Biochemist: The target is a bacterial MazG-like NTP pyrophosphohydrolase domain: MTGNEYQVLAMRTCSITEDPEAKLRHGVFGLASEAGEVSGIFQKVYQGHELDIDHVVKECGDCLWMIAEILDTLDIELEECMEMNISKLKARYPDGFEPEKSLHRKVGDV
The starting antibody Fv is: VH: QVQLQQSGPELVRPGVSVKISCKGSGYSIFFAKTHWVKQSHAESLEWIGVIFPLRGYINYNQKFKDKATMTVDISSSTAYLELARLTSEDSAIYYCARPDSKGPGLDYWGQGTLVTVSS VL: DIVMTQTPKFLLVSAGDKVTITCKASQSISKYLTWYQQKPGQSPKLLIYYASYRYAGVPDRFTGSGYGTDFTFTISTVQAEDLAVYFCQQDHQEPLTFGGGTKVEIK

Folding the sequences together gives this model.
Amino acid sequence: MTGNEYQVLAMRTCSITEDPEAKLRHGVFGLASEAGEVSGIFQKVYQGHELDIDHVVKECGDCLWMIAEILDTLDIELEECMEMNISKLKARYPDGFEPEKSLHRKVGDV
Amino acid sequence: QVQLQQSGPELVRPGVSVKISCKGSGYSIFFAKTHWVKQSHAESLEWIGVIFPLRGYINYNQKFKDKATMTVDISSSTAYLELARLTSEDSAIYYCARPDSKGPGLDYWGQGTLVTVSS
Amino acid sequence: DIVMTQTPKFLLVSAGDKVTITCKASQSISKYLTWYQQKPGQSPKLLIYYASYRYAGVPDRFTGSGYGTDFTFTISTVQAEDLAVYFCQQDHQEPLTFGGGTKVEIK
């Protein structure tokens, strides 16, 4: 599954079909809410509960859904967003994308 | 509840301009893409362009860039298509249209505006 | 510009027949293909987007398939109300482009 295929499938479940302003609000506030759900899982771990990895993955998926909704409302494909972010990272951290550094990841070299 | 209501038919002489309106109700046109499509006959649809106020984005089909001008009046939620220097080849039905949230494609269409250039 | 070649141009069929319409793109458009129905005197109506997804309220007899350059639209059991012109349209890149249309008439 590609990022753009995910975005199309995710938007099939969007109940806000007529009002792009409402859709944008839903995505923006929904992302903040779902990020809070991720935080809440780890608060329970600090309270002595076991980490529920399946729950973390599901809530991260809900964050992705909200990001896809925001981007769709703005007429931005998910992969376009990802490529823009990688381009920014390459400009800021060029050493992180050099093959030589990836090839030197040995236990004794760290 | 989304409705695109276009202005009525135009009968004009060659060489003048016409301005077609498309009033969007049930949403704010600022947050939506509005497309314009020309239908010269039953089996000929041509994309004129798209305007998206939220992004400040306007793109014209190269074929129409010296013919068509798209604008938006946000306060009235109305999109406009102006056609300049009309000839008989500009006689057509002109539609406004917009996508919804379900995916690619134009889900909402105006009723069309017939432009007839008498030569 | 991406050229969309739609065939056939005209179909005369009986109620209950299967209708098949083909759309070919001049370069890959992945799945970014939309099918419209335009009944006489009406605006186009979206039936299928992303090559194969039916829009809300569209009957099951309308299906689409394809990927890349070759796309197919099918009406499994045509009904009298399906008399229309059908268009494919790519939305992979601007300018958006339409097929030449297929007029479907019912005997």
């Amino acid at each position: 599954m590609t990022g753009n295929e995910y975005q199309v499938l995710a938007m099939r479940t969007c109940s806000i079909t007529e009002d792009p302003e409402a859709k944008l609000r839903h995505g923006v506030f929904g992302l903040a809410s779902e990020a809070g759900e991720v935080s809440g899982i780890f608060q329970k771990v600090y309270q002595g509960h076991e980490l529920d990895i399946d729950h973390v993955v599901k809530e991260c998926g809900d964050c992705l859904w909200m990001i896809a909704e925001i981007l769709d409302t703005l007429d931005i494909e998910l992969e376009e967003c990802m490529e823009m972010n990688i381009s920014k990272l390459k400009a800021r951290y060029p050493d992180g994308f050099e093959p030589e550094k990836s090839l030197h990841r040995k236990v004794g070299d760290v | 509840q989304v409705q695109l209501q276009q202005s009525g038919p135009e009968l004009v002489r060659p060489g003048v301009s016409v301005k077609i309106s498309c009033k969007g109700s049930g949403y704010s046109i600022f947050f939506a893409k509005t497309h314009w499509v020309k239908q010269s006959h039953a089996e000929s649809l041509e994309w004129i362009g798209v305007i998206f106020p939220l992004r400040g984005y306007i793109n014209y089909n190269q074929k129409f860039k010296d013919k068509a001008t798209m604008t938006v009046d946000i306060s009235s939620s109305t999109a406009y298509l102006e056609l300049a220097r009309l000839t008989s080849e500009d006689s057509a039905i002109y539609y406004c249209a917009r996508p919804d949230s379900k995916g690619p494609g134009l889900d909402y269409w105006g009723q069309g505006t017939l432009v007839t250039v008498s030569s | 510009d991406i050229v969309m070649t739609q065939t056939p141009k005209f179909l005369l069929v009986s109620a209950g027949d299967k209708v098949t319409i083909t759309c070919k793109a001049s370069q890959s458009i992945s799945k970014y293909l939309t099918w419209y129905q335009q009944k006489p005197g009406q605006s186009p109506k979206l039936l299928i987007y992303y090559a194969s997804y039916r829009y809300a309220g569209v009957p099951d007899r309308f299906t689409g398939s394809g990927y890349g350059t070759d796309f197919t639209f099918t009406i499994s059991t045509v009904q009298a109300e399906d008399l229309a012109v059908y268009f494919c349209q790519q939305d992979h890149q601007e300018p958006l482009t339409f097929g030449g249309g297929t007029k479907v008439e019912i005997k």
How does it sit?

Structural biologist: All structures and binding changes here are computed, with no measurement to confirm them. H: and L: mark the antibody's chains, each numbered sequentially; unprefixed residues are the target's. CDR-H3 lies along the loop around T17, H:F31 rests on the helix starting at P20, and CDR-H2 covers L74 and D75, with H:K33 forming a salt bridge to D75. CDR-L2 meets the helix carrying V8 and R12.

Biochemist: The first mutant combines L:Y49->E and L:Y53->R. L:Y49 grazes R12, while L:Y53 lies against V8, L9 and R12.

Structural biologist: The pair is predicted to be harmful. The glutamate finds no steady partner, and the arginine sits beside R12. Like charges may repel there, though neither mutation is isolated.

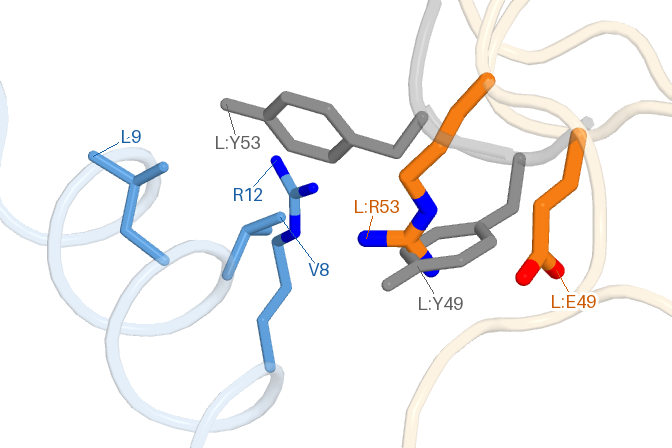
L:Y53->R and L:Y49->E near V8, L9 and R12, with old side chains gray, new ones orange and target residues blue. Each close-up shows one of several predicted models, with close polar atoms joined by dashes; the description keeps to bonds found in a majority of the models.

Biochemist: What about H:R98->Q with L:Y50->K? The arginine hydrogen-bonds to the E18 backbone, and the tyrosine touches V8.

Structural biologist: That is predicted to be very harmful, leaving no reliable binding arrangement. Glutamine may fall short of the backbone, or lysine may suit nonpolar V8 poorly.

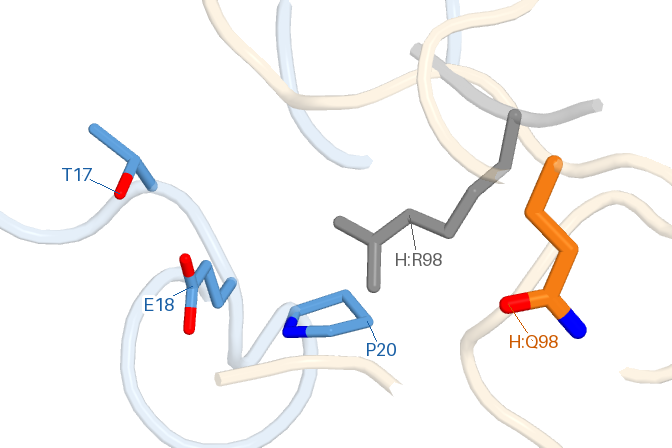
H:R98->Q with T17, E18 and P20.

Biochemist: And H:F52->A, where the ring covers L74 and D75?

Structural biologist: It is predicted to be harmful. Alanine loses steady contact, and H:R55 and H:R98 give up backbone hydrogen bonds to L74 and E18 while gaining salt bridges. The ring probably helps seat the antibody.

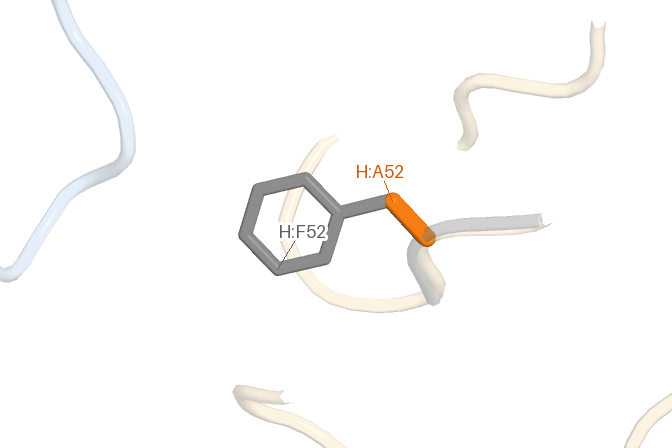
H:F52->A, with the old binder laid onto the new pose and no target residue close enough to draw.

Biochemist: Next come H:S28->E and H:D100->T. The serine brushes E21, and the aspartate rests against T17.

Structural biologist: Together they are predicted to be severely harmful, and the model cannot place the antibody with confidence. Glutamate near E21 could be repelled, but the threonine's share is unknown.

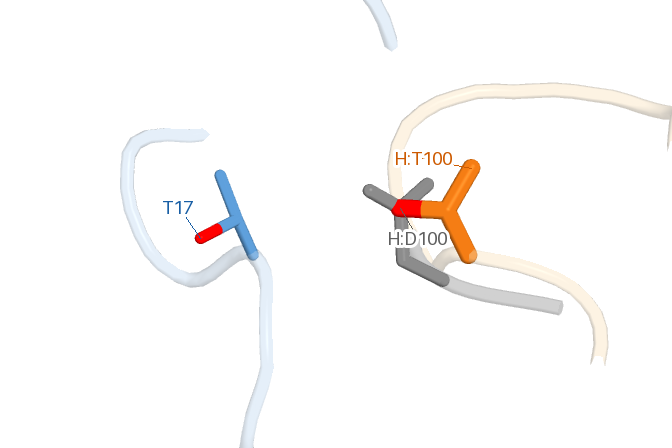
H:D100->T beside T17.

Biochemist: Then H:Y27->E with H:F31->Y? H:Y27 skims E18 and P20; H:F31 contacts P20, E21 and L24.

Structural biologist: This mutant is also predicted to be very harmful, with no trustworthy pose. Perhaps acidic E18 repels the glutamate, or the added hydroxyl fits badly near P20 and L24.

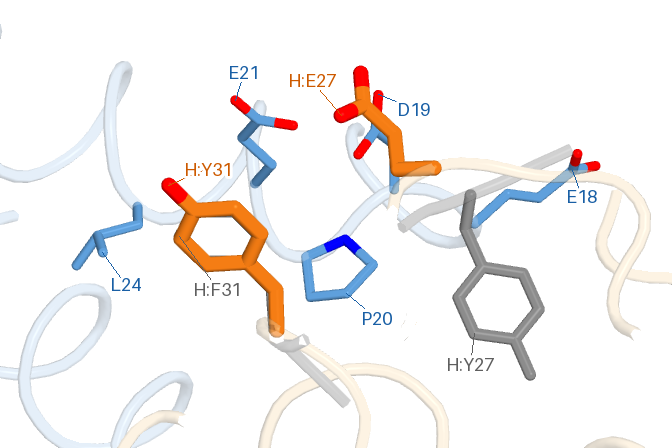
H:F31->Y and H:Y27->E laid onto the earlier pose, near E18, P20, E21 and L24.

Biochemist: How about H:G26->F and H:S101->D? The glycine just reaches E18. The serine hydrogen-bonds to the I16 backbone and touches T17 and K23.

Structural biologist: The combination is predicted to be strongly harmful, and its placement is uncertain. Aspartate might be unwelcome near D72, or replacing flexible glycine might strain CDR-H1.

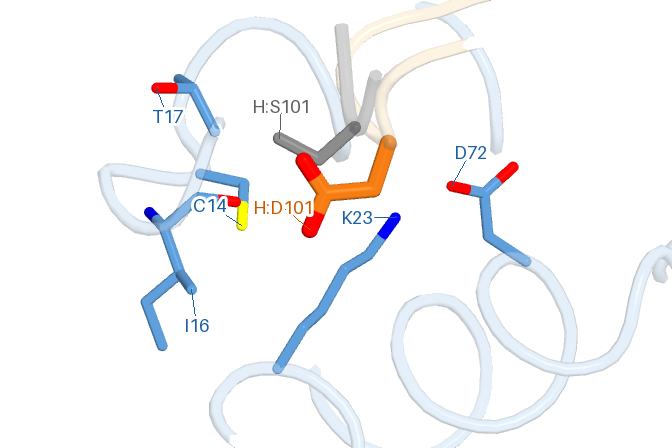
H:S101->D laid onto the earlier pose, among I16, T17, K23 and D72.

Biochemist: Take H:F31->L with H:Y108->S. That changes the ring on P20, E21 and L24, and one lightly touching T17 and E18.

Structural biologist: Losing both is predicted to be highly harmful, and no convincing complex emerges. The smaller side chains may leave gaps, though I cannot say which matters more.

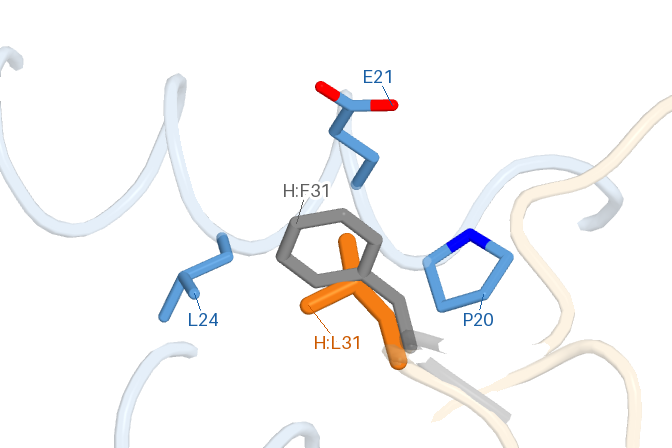
H:F31->L laid onto the earlier pose, facing P20, E21 and L24.

Biochemist: Now H:S101->H and L:Y53->L, replacing the serine by I16, T17 and K23 and the tyrosine on V8, L9 and R12.

Structural biologist: These are predicted to be helpful, giving the best design so far. Histidine lies against T17 and K23, with a backbone hydrogen bond to K23. Leucine touches only R12, while L:Y50 reaches E5 and L:K31 forms a salt bridge with it. Histidine may fill its site better, and leucine meets R12 without adding charge, but the credit is shared.

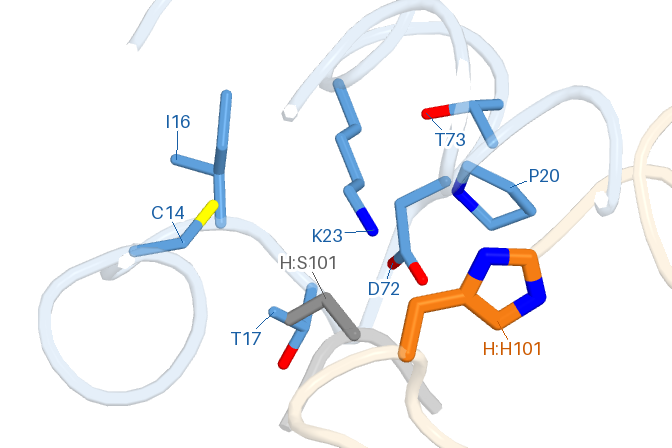
H:S101->H surrounded by C14, I16, T17, K23 and D72.

Biochemist: On that background, what do H:P104->T and L:H92->Y do? The proline grazes V8, and the histidine has no steady contact.

Structural biologist: They are predicted to be helpful, and both are carried forward. Neither new residue holds the target, so direct contacts do not explain the gain. H:H101 now reaches M11 and H:R98 bonds to the T17 backbone, suggesting that CDR-H3 settles differently.

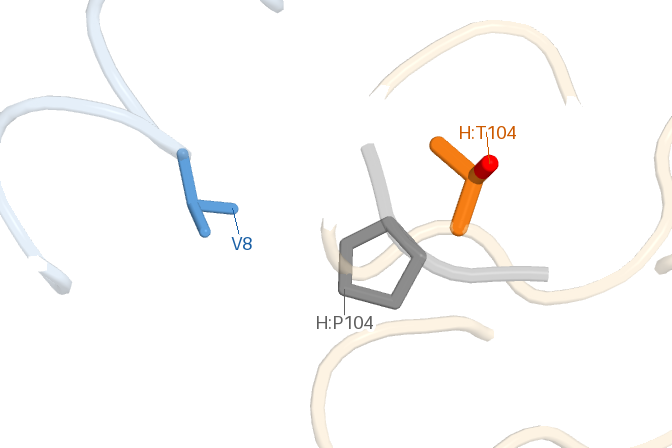
H:P104->T near V8.

Biochemist: What about H:S28->N alone, at the serine brushing E21?

Structural biologist: It is predicted to be harmless, with no real gain, so serine stays. Asparagine hydrogen-bonds to E21, but H:R98 loses its bond to T17, and the effects may cancel.

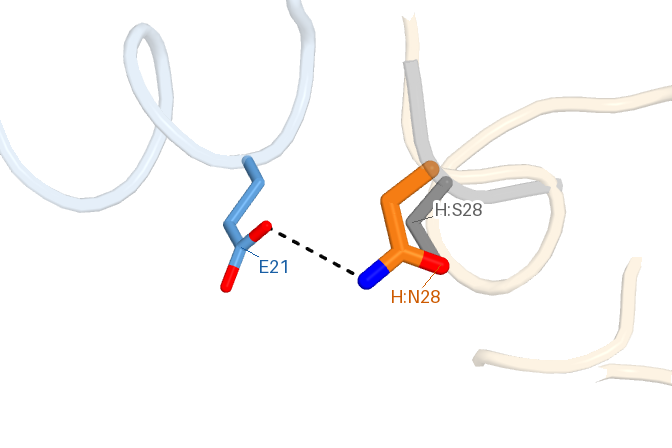
H:S28->N next to E21.

Biochemist: And L:Y50->H? That tyrosine now spans E5 and V8.

Structural biologist: The swap is predicted to be very harmful. Histidine keeps only V8, and both the L:K31 salt bridge to E5 and an L:Y49 hydrogen bond to R12 disappear. The larger ring probably steadies the light chain on this helix.

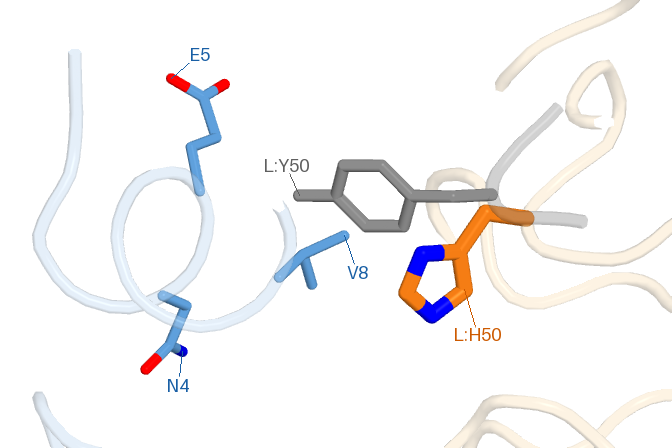
L:Y50->H with N4, E5 and V8.

Biochemist: Consider H:D100->V. The aspartate touches T17 and hydrogen-bonds to it.

Structural biologist: Valine is predicted to be helpful, and this mutant becomes the best design so far. It still contacts T17, and its backbone bonds to K23. H:H101 gains C14 and hydrogen bonds to K23 and the M11 backbone. Removing a negative charge near acidic E18 may let the loop fit more closely, despite several lost hydrogen bonds.

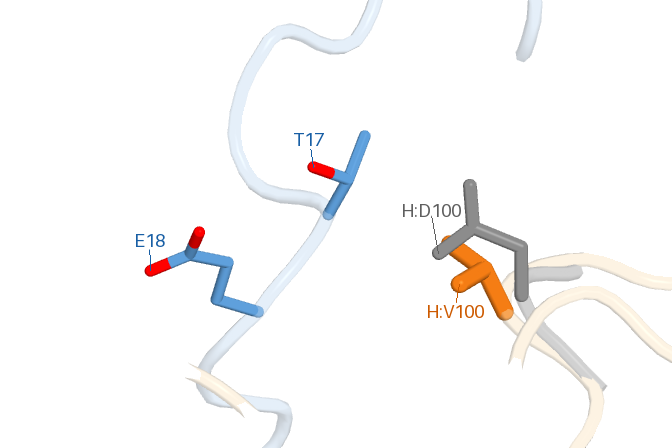
H:D100->V beside T17 and E18.

Biochemist: Then H:K102->P? The lysine now lies against D72, I76 and E77, with a backbone hydrogen bond to D72 and a salt bridge to D75.

Structural biologist: Proline is predicted to be severely harmful. It touches only D72, and H:V100 and H:H101 lose their bonds to K23 and M11, respectively. Having neither a positive charge nor a backbone NH, proline seems ill suited to this acidic patch.

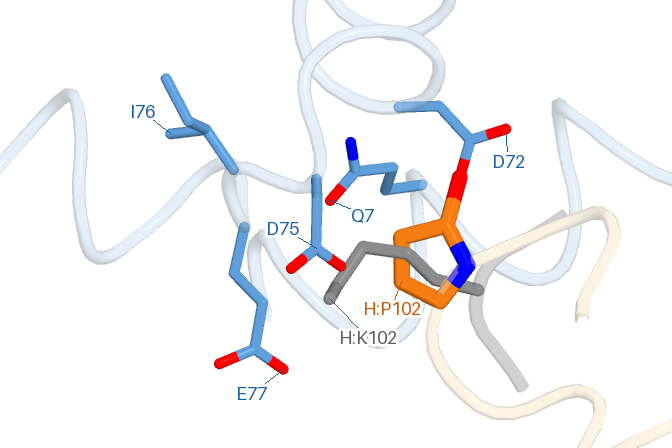
H:K102->P near D72, D75, I76 and E77.

Biochemist: Suppose H:K102->P, at that same acidic patch, comes with H:S28->N, whose serine now skims P20.

Structural biologist: This too is predicted to be very harmful. Asparagine again bonds to E21, and proline again keeps only D72. Given the single mutants, proline is the likely cause.

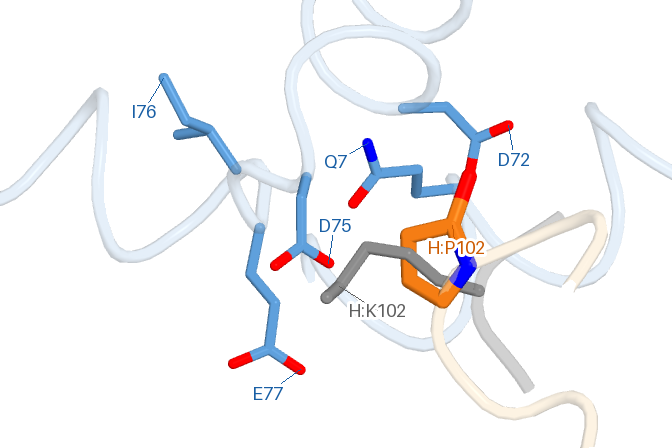
H:K102->P in the double mutant, with D72, D75, I76 and E77.

Biochemist: What of H:F52->V with L:Y50->F, changing the rings on L74 and D75 and on E5 and V8?

Structural biologist: The pair is predicted to be harmful. Valine hardly reaches D75, and H:R55 loses its L74 bond, as with alanine. Phenylalanine keeps E5 and V8 and adds L9, but the L:K31 salt bridge goes. Shrinking H:F52 is a plausible cause, though the missing hydroxyl may contribute.

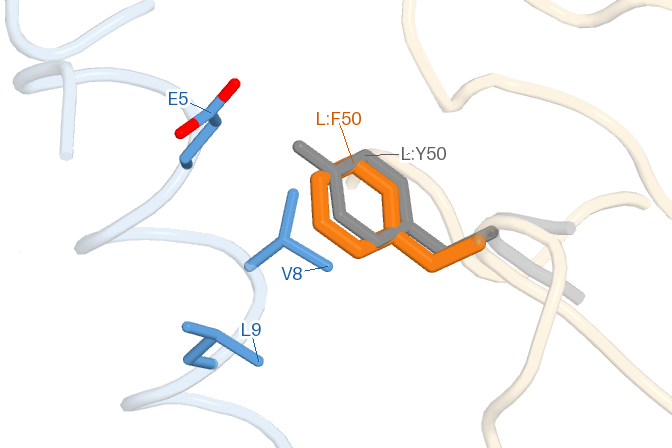
L:Y50->F against E5, V8 and L9.

Biochemist: Which design comes out best overall?

Structural biologist: The one carrying H:D100->V, H:S101->H, H:P104->T, L:Y53->L and L:H92->Y. It is predicted to bind far better than the start, with a confidently modelled interface: VH: QVQLQQSGPELVRPGVSVKISCKGSGYSIFFAKTHWVKQSHAESLEWIGVIFPLRGYINYNQKFKDKATMTVDISSSTAYLELARLTSEDSAIYYCARPVHKGTGLDYWGQGTLVTVSS VL: DIVMTQTPKFLLVSAGDKVTITCKASQSISKYLTWYQQKPGQSPKLLIYYASLRYAGVPDRFTGSGYGTDFTFTISTVQAEDLAVYFCQQDYQEPLTFGGGTKVEIK

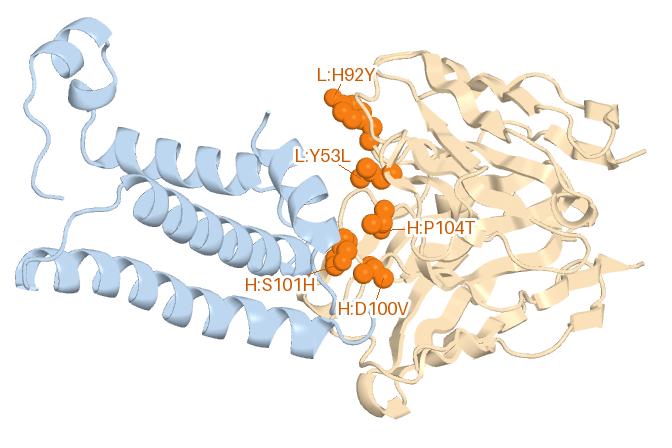
The whole final complex, target pale blue and binder pale orange, with side chains that differ from the start as orange spheres.

Biochemist: So what does this target want from a binder?

Structural biologist: The predictions favor a CDR-H3 with nonpolar H:V100 against T17, H:H101 both packing and hydrogen-bonding among M11, C14, K23 and D72, and positive H:K102 joining H:K33 at D75. They favor large rings at H:F52, over L74 and D75, and at L:Y50, over E5 and V8, where L:K31 supplies a salt bridge.

On weaker evidence from paired mutations, they favor keeping H:F31 on P20 and H:R98 on the E18 backbone, with uncharged leucine at L:53 beside R12. They disfavor proline at H:102, small side chains at H:52 and histidine at L:50, and probably also new acidic residues near E18, E21 or D72 and positive charge next to R12.